Side-chain choices in an antibody against TBC1D23

A polar protein surface is already well served by water, so a binder must replace the hydrogen bonds it displaces and find partners for the charges it covers. This site on chicken TBC1 domain family member 23 (TBC1D23) posed that problem, with exposed loop backbone lying among basic and acidic side chains. Every structure and every effect on binding described here was predicted by computation, not measured.

Target sequence: QLPADLRAKVWKIALNVVGKGDSLASWDGCLDLPEQSIIHKDCQELIDRLSVPEDEKSVLLLDIESVITFYCKSRNVKYSSCLGWIHLLRPLVHLRLPRSDLYNCFYAIMNKYIPRDCFLKGRPFHLFRLLLQYHEPELCSFLDTKKMTPDSYALNWLGSLFSYYCSTEVTQAIWDGYLQQA

Starting antibody Fv: VH: EVQLVQSGAEVKKPGESLKISCKGSGYSFTIYWIGWVRQMPGKGLEWMGMIFPEDEVEQYSPSFQGQVTISADKSITTAYLQWSSLKASDTAMYYCARLDYNTYGWFDPWGQGTLVTVSS VL: DIVMTQTPLSSPVTLGQPASISCRSSQSLVHKEGNTYLSWLQQRPGQPPRLLIYKISNRFSGVPDRFSGSGAGTDFTLKISRVEAEDVGVYYCMQATHGPLTFGGGTKVEIK

Computed backbone of the complex, before any changes:
């Protein structure tokens, strides 16, 4: 497990973003997407759950909202709350990264580790459930009683790189090992 | 030794396509920007755009957006500058250069240049 | 776009005498995160550009100490304390703080 100060440096190296600079340098700063109010609301909810001094919250909110907005504009992607991006950003925000590093790390994670098509039908979904049942039968039975399909909880996990169901501390520990394997 | 080696001089006619190359060696190619710079005869330097090969993110100067395509092939550590239809005004020297904000914050090294001449 | 204005456009200099080149930017080149990405390049006749000075005042490896850079914010200066014959060429400032990256128009240094 990495100390928090060292974790930021190690993750930037593992994601190959150390020399990337400020990707937002050309951006006009406009927060004007049709879905902007949804982005703002989700970012505000993330910030509200952080133990961050009040005077830092507005700057951090602007940074996070800017990261999502610029990513959507540069990739021509429409934001939706169900994409799980807040859960991907949460471990990064806890590193207290500057906006440029936050964006570059987020982009690298999205590009390298998040499946472009969350494929949830057919054999991969069926195989995932079989492996879960073999290794964690009690959890599998519990999910069945809640009528949660494997495609719904696997999508949340894989789409958020295991963040969705885990605390920030657990997620960071998983990412400490996982990102360095690349 | 860190080097950028560009493809040789080109003589073309208007309307032809062209793809020139810049091969990097002696460093970790994918984690540095590779930029392209135009120098028209007797004129100064103009930044055209750049690519980060690790994730293929491209940035273009507004003056060159839609005029050229910048790309990279990580497997052979090579960046490219490409025109679909050359004009006589594209006659210039073209340089590639490596950019690293962490080490220098600008371009070093530079390639030797590729002279492109477009005339009928 | 950030406009980089160099003066003078031409600097004829007696061998062994100092030369001074000015570069002004249309906006501050101090990045939100603290660095100032202002560089100076030298282009000798018939050669590609080469890096002289980075981040305002840091000499690149192999650059003689007669070259020095200074400035802040929007105003920057390259000085050559004693011009030598090999210093003939065109000098450019360049900024990488803002996108798109932009160059100054160049200053030709030549021997009288």
């Amino acid at each position: 497990q990495l100390p928090a100060d060292l974790r930021a440096k190690v993750w930037k190296i593992a994601l190959n973003v150390v020399g990337k600079g400020d990707s937002l340098a050309s951006w006009d700063g406009c927060l004007d997407l049709p879905e902007q109010s949804i982005i703002h609301k989700d970012c505000q909810e993330l910030i509200d759950r952080l133990s961050v001094p009040e005077d830092e919250k507005s700057v951090l909110l602007l940074d996070i909202e800017s990261v999502i907005t610029f990513y959507c504009k540069s990739r021509n992607v429409k934001y939706s709350s169900c994409l799980g991006w807040i859960h991907l950003l949460r471990p990064l925000v806890h590193l207290r990264l500057p906006r440029s590093d936050l964006y570059n790390c987020f982009y690298a994670i999205m590009n390298k580790y998040i499946p472009r098509d969350c494929f949830l039908k057919g054999r991969p979904f069926h195989l995932f459930r079989l492996l879960l049942q073999y290794h964690e039968p009690e959890l599998c039975s519990f999910l069945d009683t809640k009528k949660m399909t494997p495609d719904s909880y696997a999508l949340n996990w894989l789409g958020s790189l295991f963040s969705y169901y885990c605390s920030t501390e657990v997620t960071q520990a998983i990412w400490d090992g996982y990102l360095q394997q690349a | 030794e860190v080097q950028l080696v560009q493809s040789g001089a080109e003589v073309k006619k208007p309307g032809e396509s062209l793809k020139i190359s810049c091969k990097g060696s002696g460093y970790s190619f994918t984690i540095y920007w590779i930029g392209w710079v135009r120098q028209m005869p007797g004129k100064g330097l103009e930044w055209m755009g750049m690519i980060f090969p690790e994730d293929e993110v491209e940035q273009y100067s507004p003056s060159f957006q839609g005029q050229v395509t910048i790309s990279a092939d990580k497997s052979i550590t090579t960046a490219y500058l490409q025109w679909s239809s050359l004009k006589a005004s594209d006659t210039a020297m073209y340089y590639c250069a490596r950019l690293d904000y962490n080490t220098y914050g600008w371009f070093d090294p530079w390639g030797q240049g590729t002279l492109v001449t477009v005339s009928s | 776009d950030i406009v980089m204005t160099q003066t003078p456009l031409s600097s004829p200099v007696t061998l062994g005498q100092p030369a001074s080149i000015s570069c002004r930017s249309s906006q501050s080149l101090v990045h939100k995160e603290g660095n100032t990405y202002l560089s100076w390049l030298q282009q000798r006749p018939g050669q590609p550009p080469r890096l002289l000075i980075y981040k305002i005042s840091n000499r690149f490896s192999g650059v003689p100490d007669r070259f020095s850079g200074s400035g802040a914010g929007t105003d920057f200066t390259l000085k050559i304390s004693r011009v030598e014959a090999e210093d003939v060429g065109v000098y450019y400032c360049m900024q990488a703080t803002h996108g798109p990256l932009t160059f100054g128009g160049g200053t030709k240094v030549e021997i009288k």

Numbering runs sequentially along each chain shown and follows no antibody scheme. Binder residues are marked VH or VL, and unmarked residues belong to the target. Each variant was made from, and compared with, the best design so far, called the reference.

In the starting model, VH Trp33, VH Phe52, VH Asp55 and VH Tyr101 gathered around Lys20 in a target loop, while VH Ile31 and VH Glu54 met Asn16. The first VL loop, CDR-L1, reached Asp22, Asp63 and the stretch from Pro98 to Ser100.

With VH Phe52Glu, the binder was predicted to hold the target far less firmly. The phenylalanine in CDR-H2 had rested against Lys20, whereas the variant could not be placed reliably on the target. Glutamate might seem a natural partner for lysine, but much of a lysine is hydrocarbon, which a ring probably covered better.

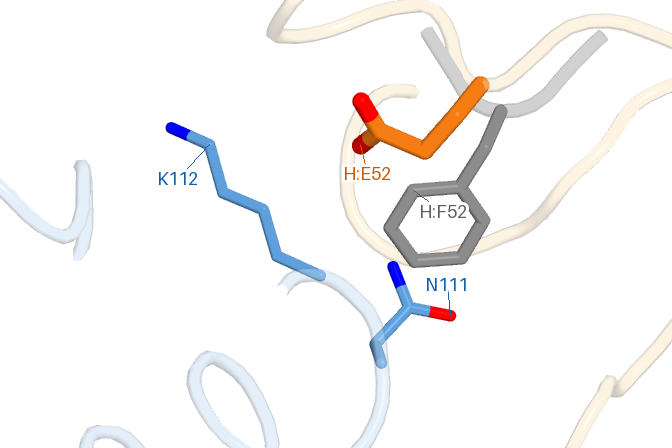
VH Phe52Glu in an overlay on the new pose, with the old side chain gray, the new one orange and target Asn111 and Lys112 blue. In every panel, a dashed line is a polar contact in that particular model; the discussion ignores those that don't recur across predictions.

For VH Glu54His, the model expected binding to fall sharply. This CDR-H2 glutamate had hydrogen-bonded to Asn16 and formed a salt bridge with Lys112 on a target helix. No dependable binding arrangement emerged with histidine, which can form hydrogen bonds but offers a lysine no negative charge.

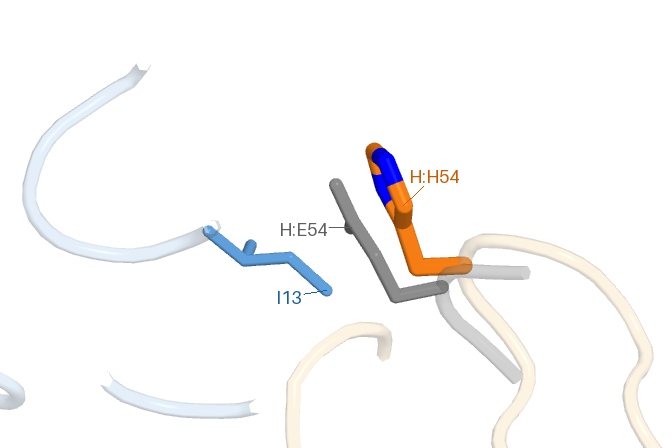
VH Glu54His overlaid on the new pose, with target Ile13.

As for VH Asp100Ser, the modelled binding was much looser. The aspartate in CDR-H3 had only grazed Gly19, yet without it the binder's position became uncertain. Its target contacts did not explain so large an effect, although a role in shaping the antibody loop was possible.

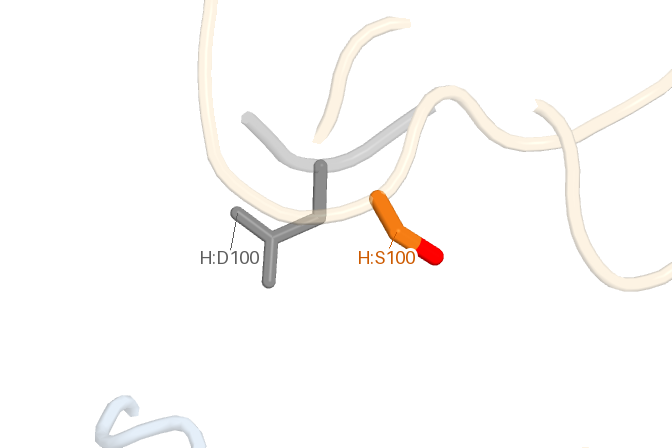
VH Asp100Ser, with the old binder overlaid on the new pose.

The substitution VH Phe52His worsened predicted binding greatly. It kept a ring at the position that had packed against Lys20, but gave no trustworthy complex. Histidine is smaller and more polar than phenylalanine, so it may have offered too little nonpolar surface.

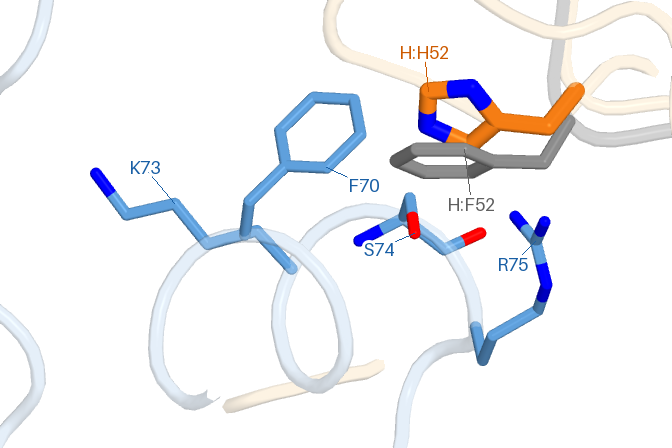
VH Phe52His overlaid on the new pose, with target Phe70, Lys73, Ser74 and Arg75.

VH Phe52Tyr was expected to improve binding, and the variant became the reference. Tyrosine preserved the packing against Lys20 and added a hydrogen bond to the backbone of Asn16. Taken with glutamate and histidine, this suggested that a polar group helped here provided the six-membered ring remained.

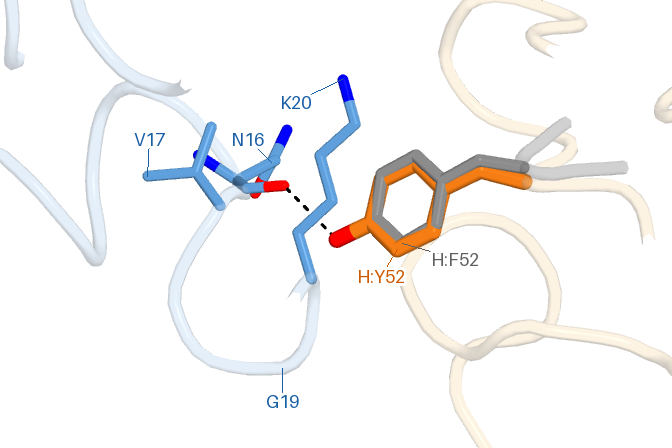
VH Phe52Tyr with target Asn16, Val17, Gly19 and Lys20.

With VH Tyr101Ser, the modelled binder held the target less firmly. The CDR-H3 tyrosine had lain against Lys20 and Gly21. Serine kept the backbone-to-backbone bond with Gly19 and added hydrogen bonds to the backbones of Gly19 and Lys20, while VH Asn102 gained one to that of Val18. These apparently failed to repay the lost packing, perhaps because each merely replaced a bond to water.

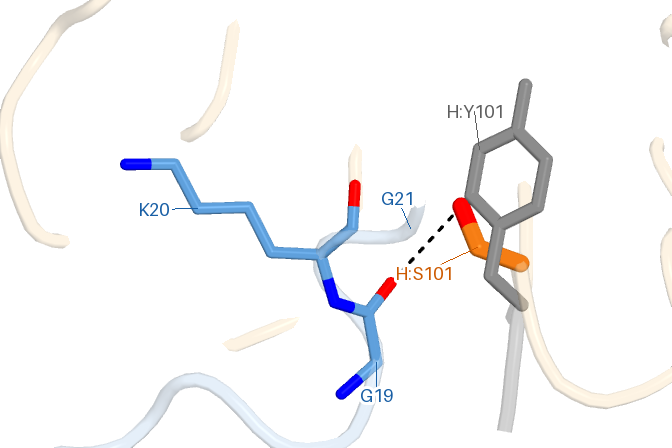
VH Tyr101Ser with target Gly19, Lys20 and Gly21.

For VL Lys32Asp, the model expected binding to fall. The CDR-L1 lysine had formed a salt bridge with Asp63 while sitting close to the like charge of Arg99. Reversing the charge might have attracted that arginine, but the short aspartate found no lasting partner. Neighbouring VL Glu33 also lost its contacts with Pro98 and Ser100, and new contacts in CDR-H3 did not appear to compensate.

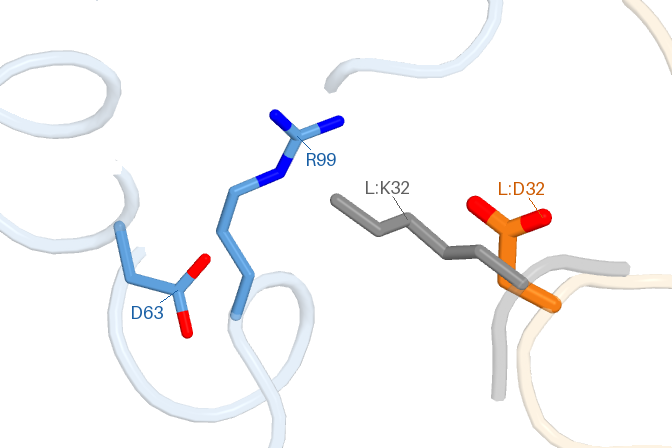
VL Lys32Asp with target Asp63 and Arg99.

In the case of VL Lys32His, computed binding was looser than the reference's. Histidine, shorter than lysine and mostly neutral, only brushed Asp63. VH Tyr104 gained contacts with Gly21, Asp22 and Ser100, while VH Asp55 lost its packing against Tyr107. As with aspartate, the missing salt bridge was a likely cause.

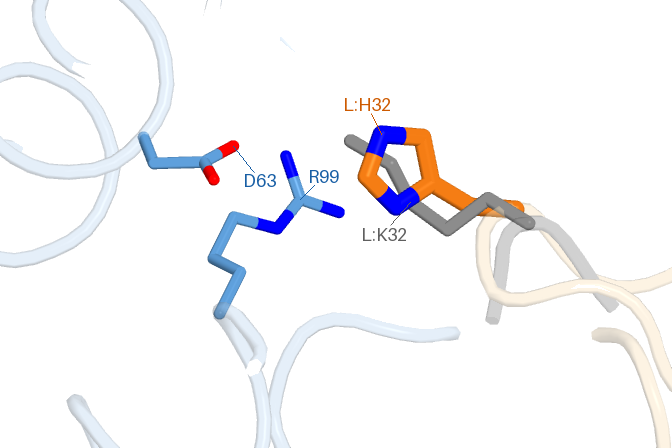
VL Lys32His with target Asp63 and Arg99.

The substitution VL Lys32Arg improved predicted binding and was carried forward. Arginine retained the salt bridge with Asp63 and also packed against Arg99, although the two positive charges remained close. Arginines spread their charge over flat groups that can lie against one another, which may explain why this one suited both target neighbours.

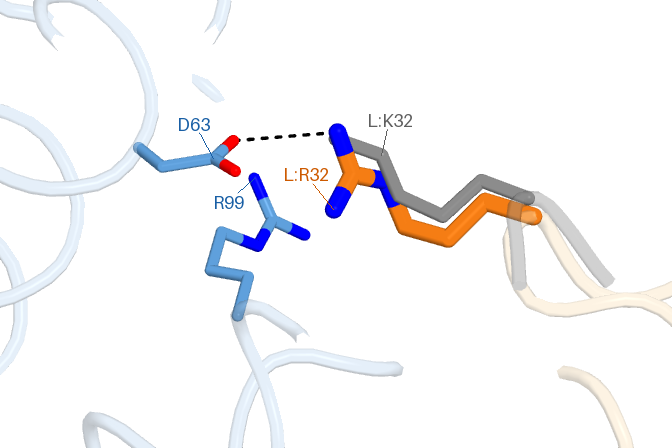
VL Lys32Arg with target Asp63 and Arg99.

VH Glu54Leu was expected to weaken binding severely. In the reference, the glutamate packed against both Asn16 and Lys112, besides making its hydrogen bond and salt bridge. Leucine has similar bulk but can make neither polar interaction, and the model found no convincing placement for the variant. Together with the histidine result, this pointed to a need for the carboxylate.

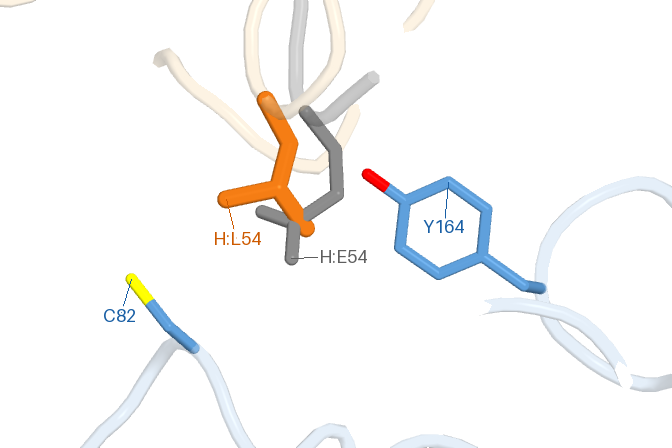
VH Glu54Leu overlaid on the new pose, with target Cys82 and Tyr164.

With VH Trp33Asp/VL Glu33Trp, the binder was predicted to grip the target much less firmly. The CDR-H1 tryptophan had packed against Lys20 and hydrogen-bonded to its backbone. The CDR-L1 glutamate had rested on Pro98 and bonded to both the side chain and backbone of Ser100. The resulting complex was too uncertain to interpret, and the loss could not be assigned to either substitution alone.

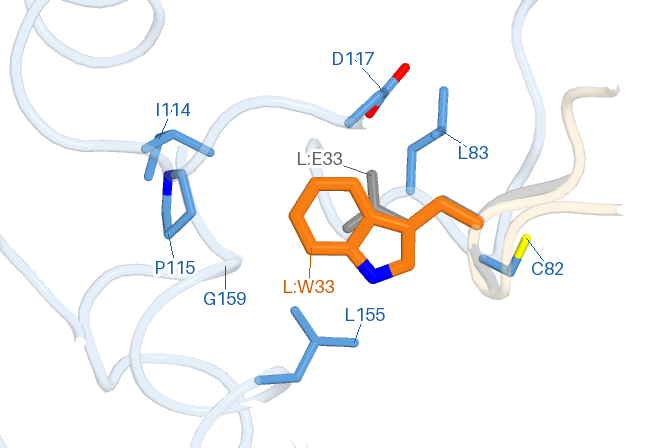
VL Glu33Trp overlaid on the new pose, with target residues including Cys82, Ile114, Pro115 and Leu155.

For VH Glu54Asp/VL Gly99Phe, the model expected binding to rise slightly, and both substitutions entered the reference. The shorter acid kept the hydrogen bond to Asn16 and the salt bridge with Lys112, though it no longer packed against that lysine. In CDR-L3, phenylalanine traded glycine's backbone hydrogen bond with Ala25 for packing against the helical residues Ala25 and Ser26. VL Glu33 also gained a bond to the backbone of Arg99. Either substitution, or both, could have supplied the small benefit.

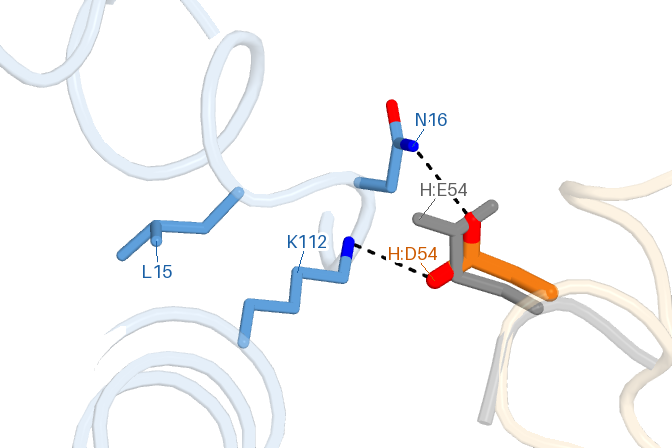
VH Glu54Asp with target Leu15, Asn16 and Lys112.

As for VL Glu33Tyr, the variant bound more loosely in the model. Tyrosine maintained the contacts with Pro98 and the Arg99 backbone but lost the hydrogen bonds to Ser100. Elsewhere, VH Tyr101 lost its bond with Gly19 and its packing against Lys20. A carboxylate can accept hydrogen bonds from a serine's hydroxyl and backbone together, which the bulkier phenol seemed unable to reproduce.

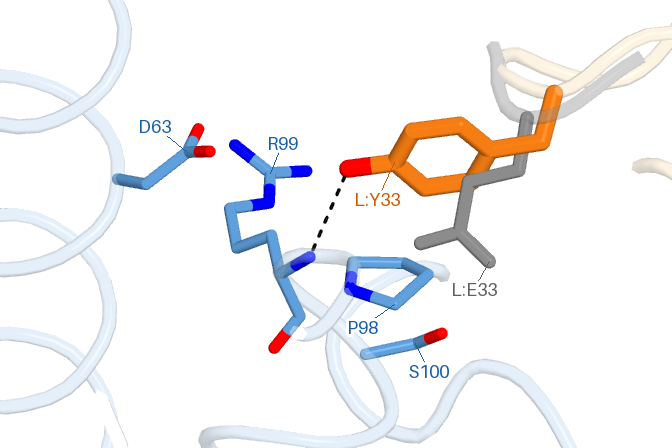
VL Glu33Tyr with target Asp63, Pro98, Arg99 and Ser100.

The substitution VH Asp55Leu made predicted binding far worse. This CDR-H2 aspartate had paired with the charge of Lys20 and packed against Tyr107, and with leucine no reliable complex was obtained. A lysine flanked by aromatic rings still carries a charged tip, which probably needed the acid beside it.

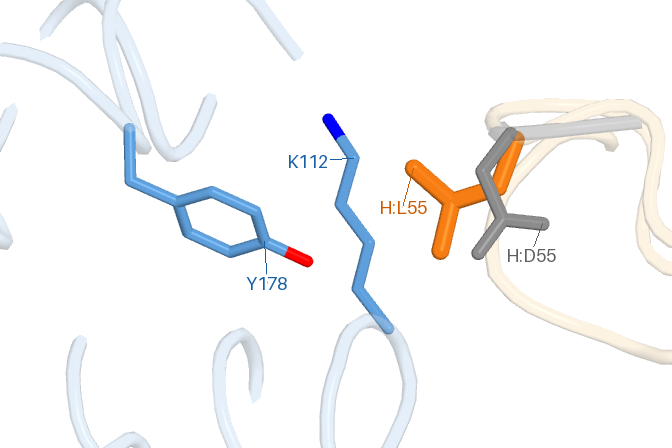
VH Asp55Leu overlaid on the new pose, with target Lys112 and Tyr178.

VH Ile31Ser/VH Asn102Gly was expected to improve binding slightly, and the pair was kept. In CDR-H1, serine replaced isoleucine's packing against Asn16 with a hydrogen bond, and the backbone of VH Thr30 gained a bond to the same residue. In CDR-H3, glycine gave up asparagine's packing against Val18 and formed a backbone-to-backbone bond with Gly19. Smaller residues may have let the loops fit together more closely, but their separate contributions were not tested.

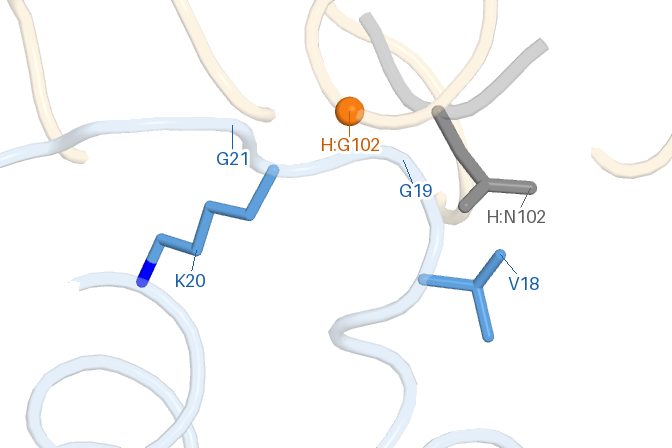
VH Asn102Gly with target Val18, Gly19, Lys20 and Gly21.

With VH Trp33Ser, the binder's computed hold on the target was far weaker. Tryptophan had provided both a broad face against Lys20 and a hydrogen bond to its backbone, and the serine variant had no well-defined position on the target. Serine can donate a hydrogen bond too, but presumably lacked the reach and surface for either job.

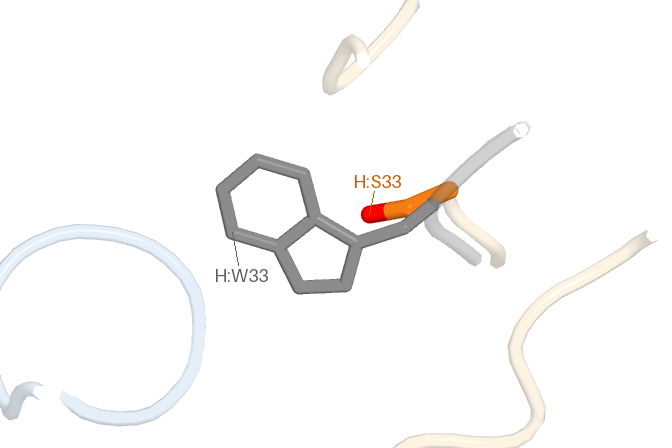
VH Trp33Ser, with the old binder overlaid on the new pose.

The best design overall combined VH Ile31Ser/Phe52Tyr/Glu54Asp/Asn102Gly with VL Lys32Arg/Gly99Phe. It was predicted to bind far better than the starting antibody, and its interface was modelled with confidence.

Final sequence: VH: EVQLVQSGAEVKKPGESLKISCKGSGYSFTSYWIGWVRQMPGKGLEWMGMIYPDDEVEQYSPSFQGQVTISADKSITTAYLQWSSLKASDTAMYYCARLDYGTYGWFDPWGQGTLVTVSS VL: DIVMTQTPLSSPVTLGQPASISCRSSQSLVHREGNTYLSWLQQRPGQPPRLLIYKISNRFSGVPDRFSGSGAGTDFTLKISRVEAEDVGVYYCMQATHFPLTFGGGTKVEIK

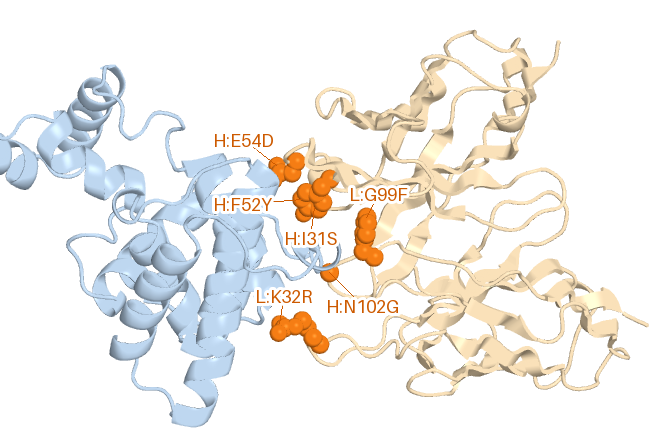
The whole final complex, with the target pale blue, the binder pale orange and side chains that differ from the start as orange spheres.

Above all, the predictions favored a binder that met every part of target Lys20. VH Trp33, VH Tyr52 and VH Tyr101 supplied large rings for packing along with hydrogen bonds to the loop's backbone, and VH Asp55 supplied the opposite charge. An acid at VH position 54, either glutamate or aspartate, served Asn16 and Lys112. VH Asp100 was also worth keeping despite its scant contact.

In VL, the predictions favored a long, positive side chain at position 32 for target Asp63, preferably arginine, and glutamate at position 33 for target Ser100. Small residues at VH positions 31 and 102 and phenylalanine at VL position 99 had weaker support, coming only from paired substitutions with slight gains. The changes to avoid were shrinking the rings around Lys20, replacing the interface acids with neutral side chains, and removing the positive charge facing Asp63.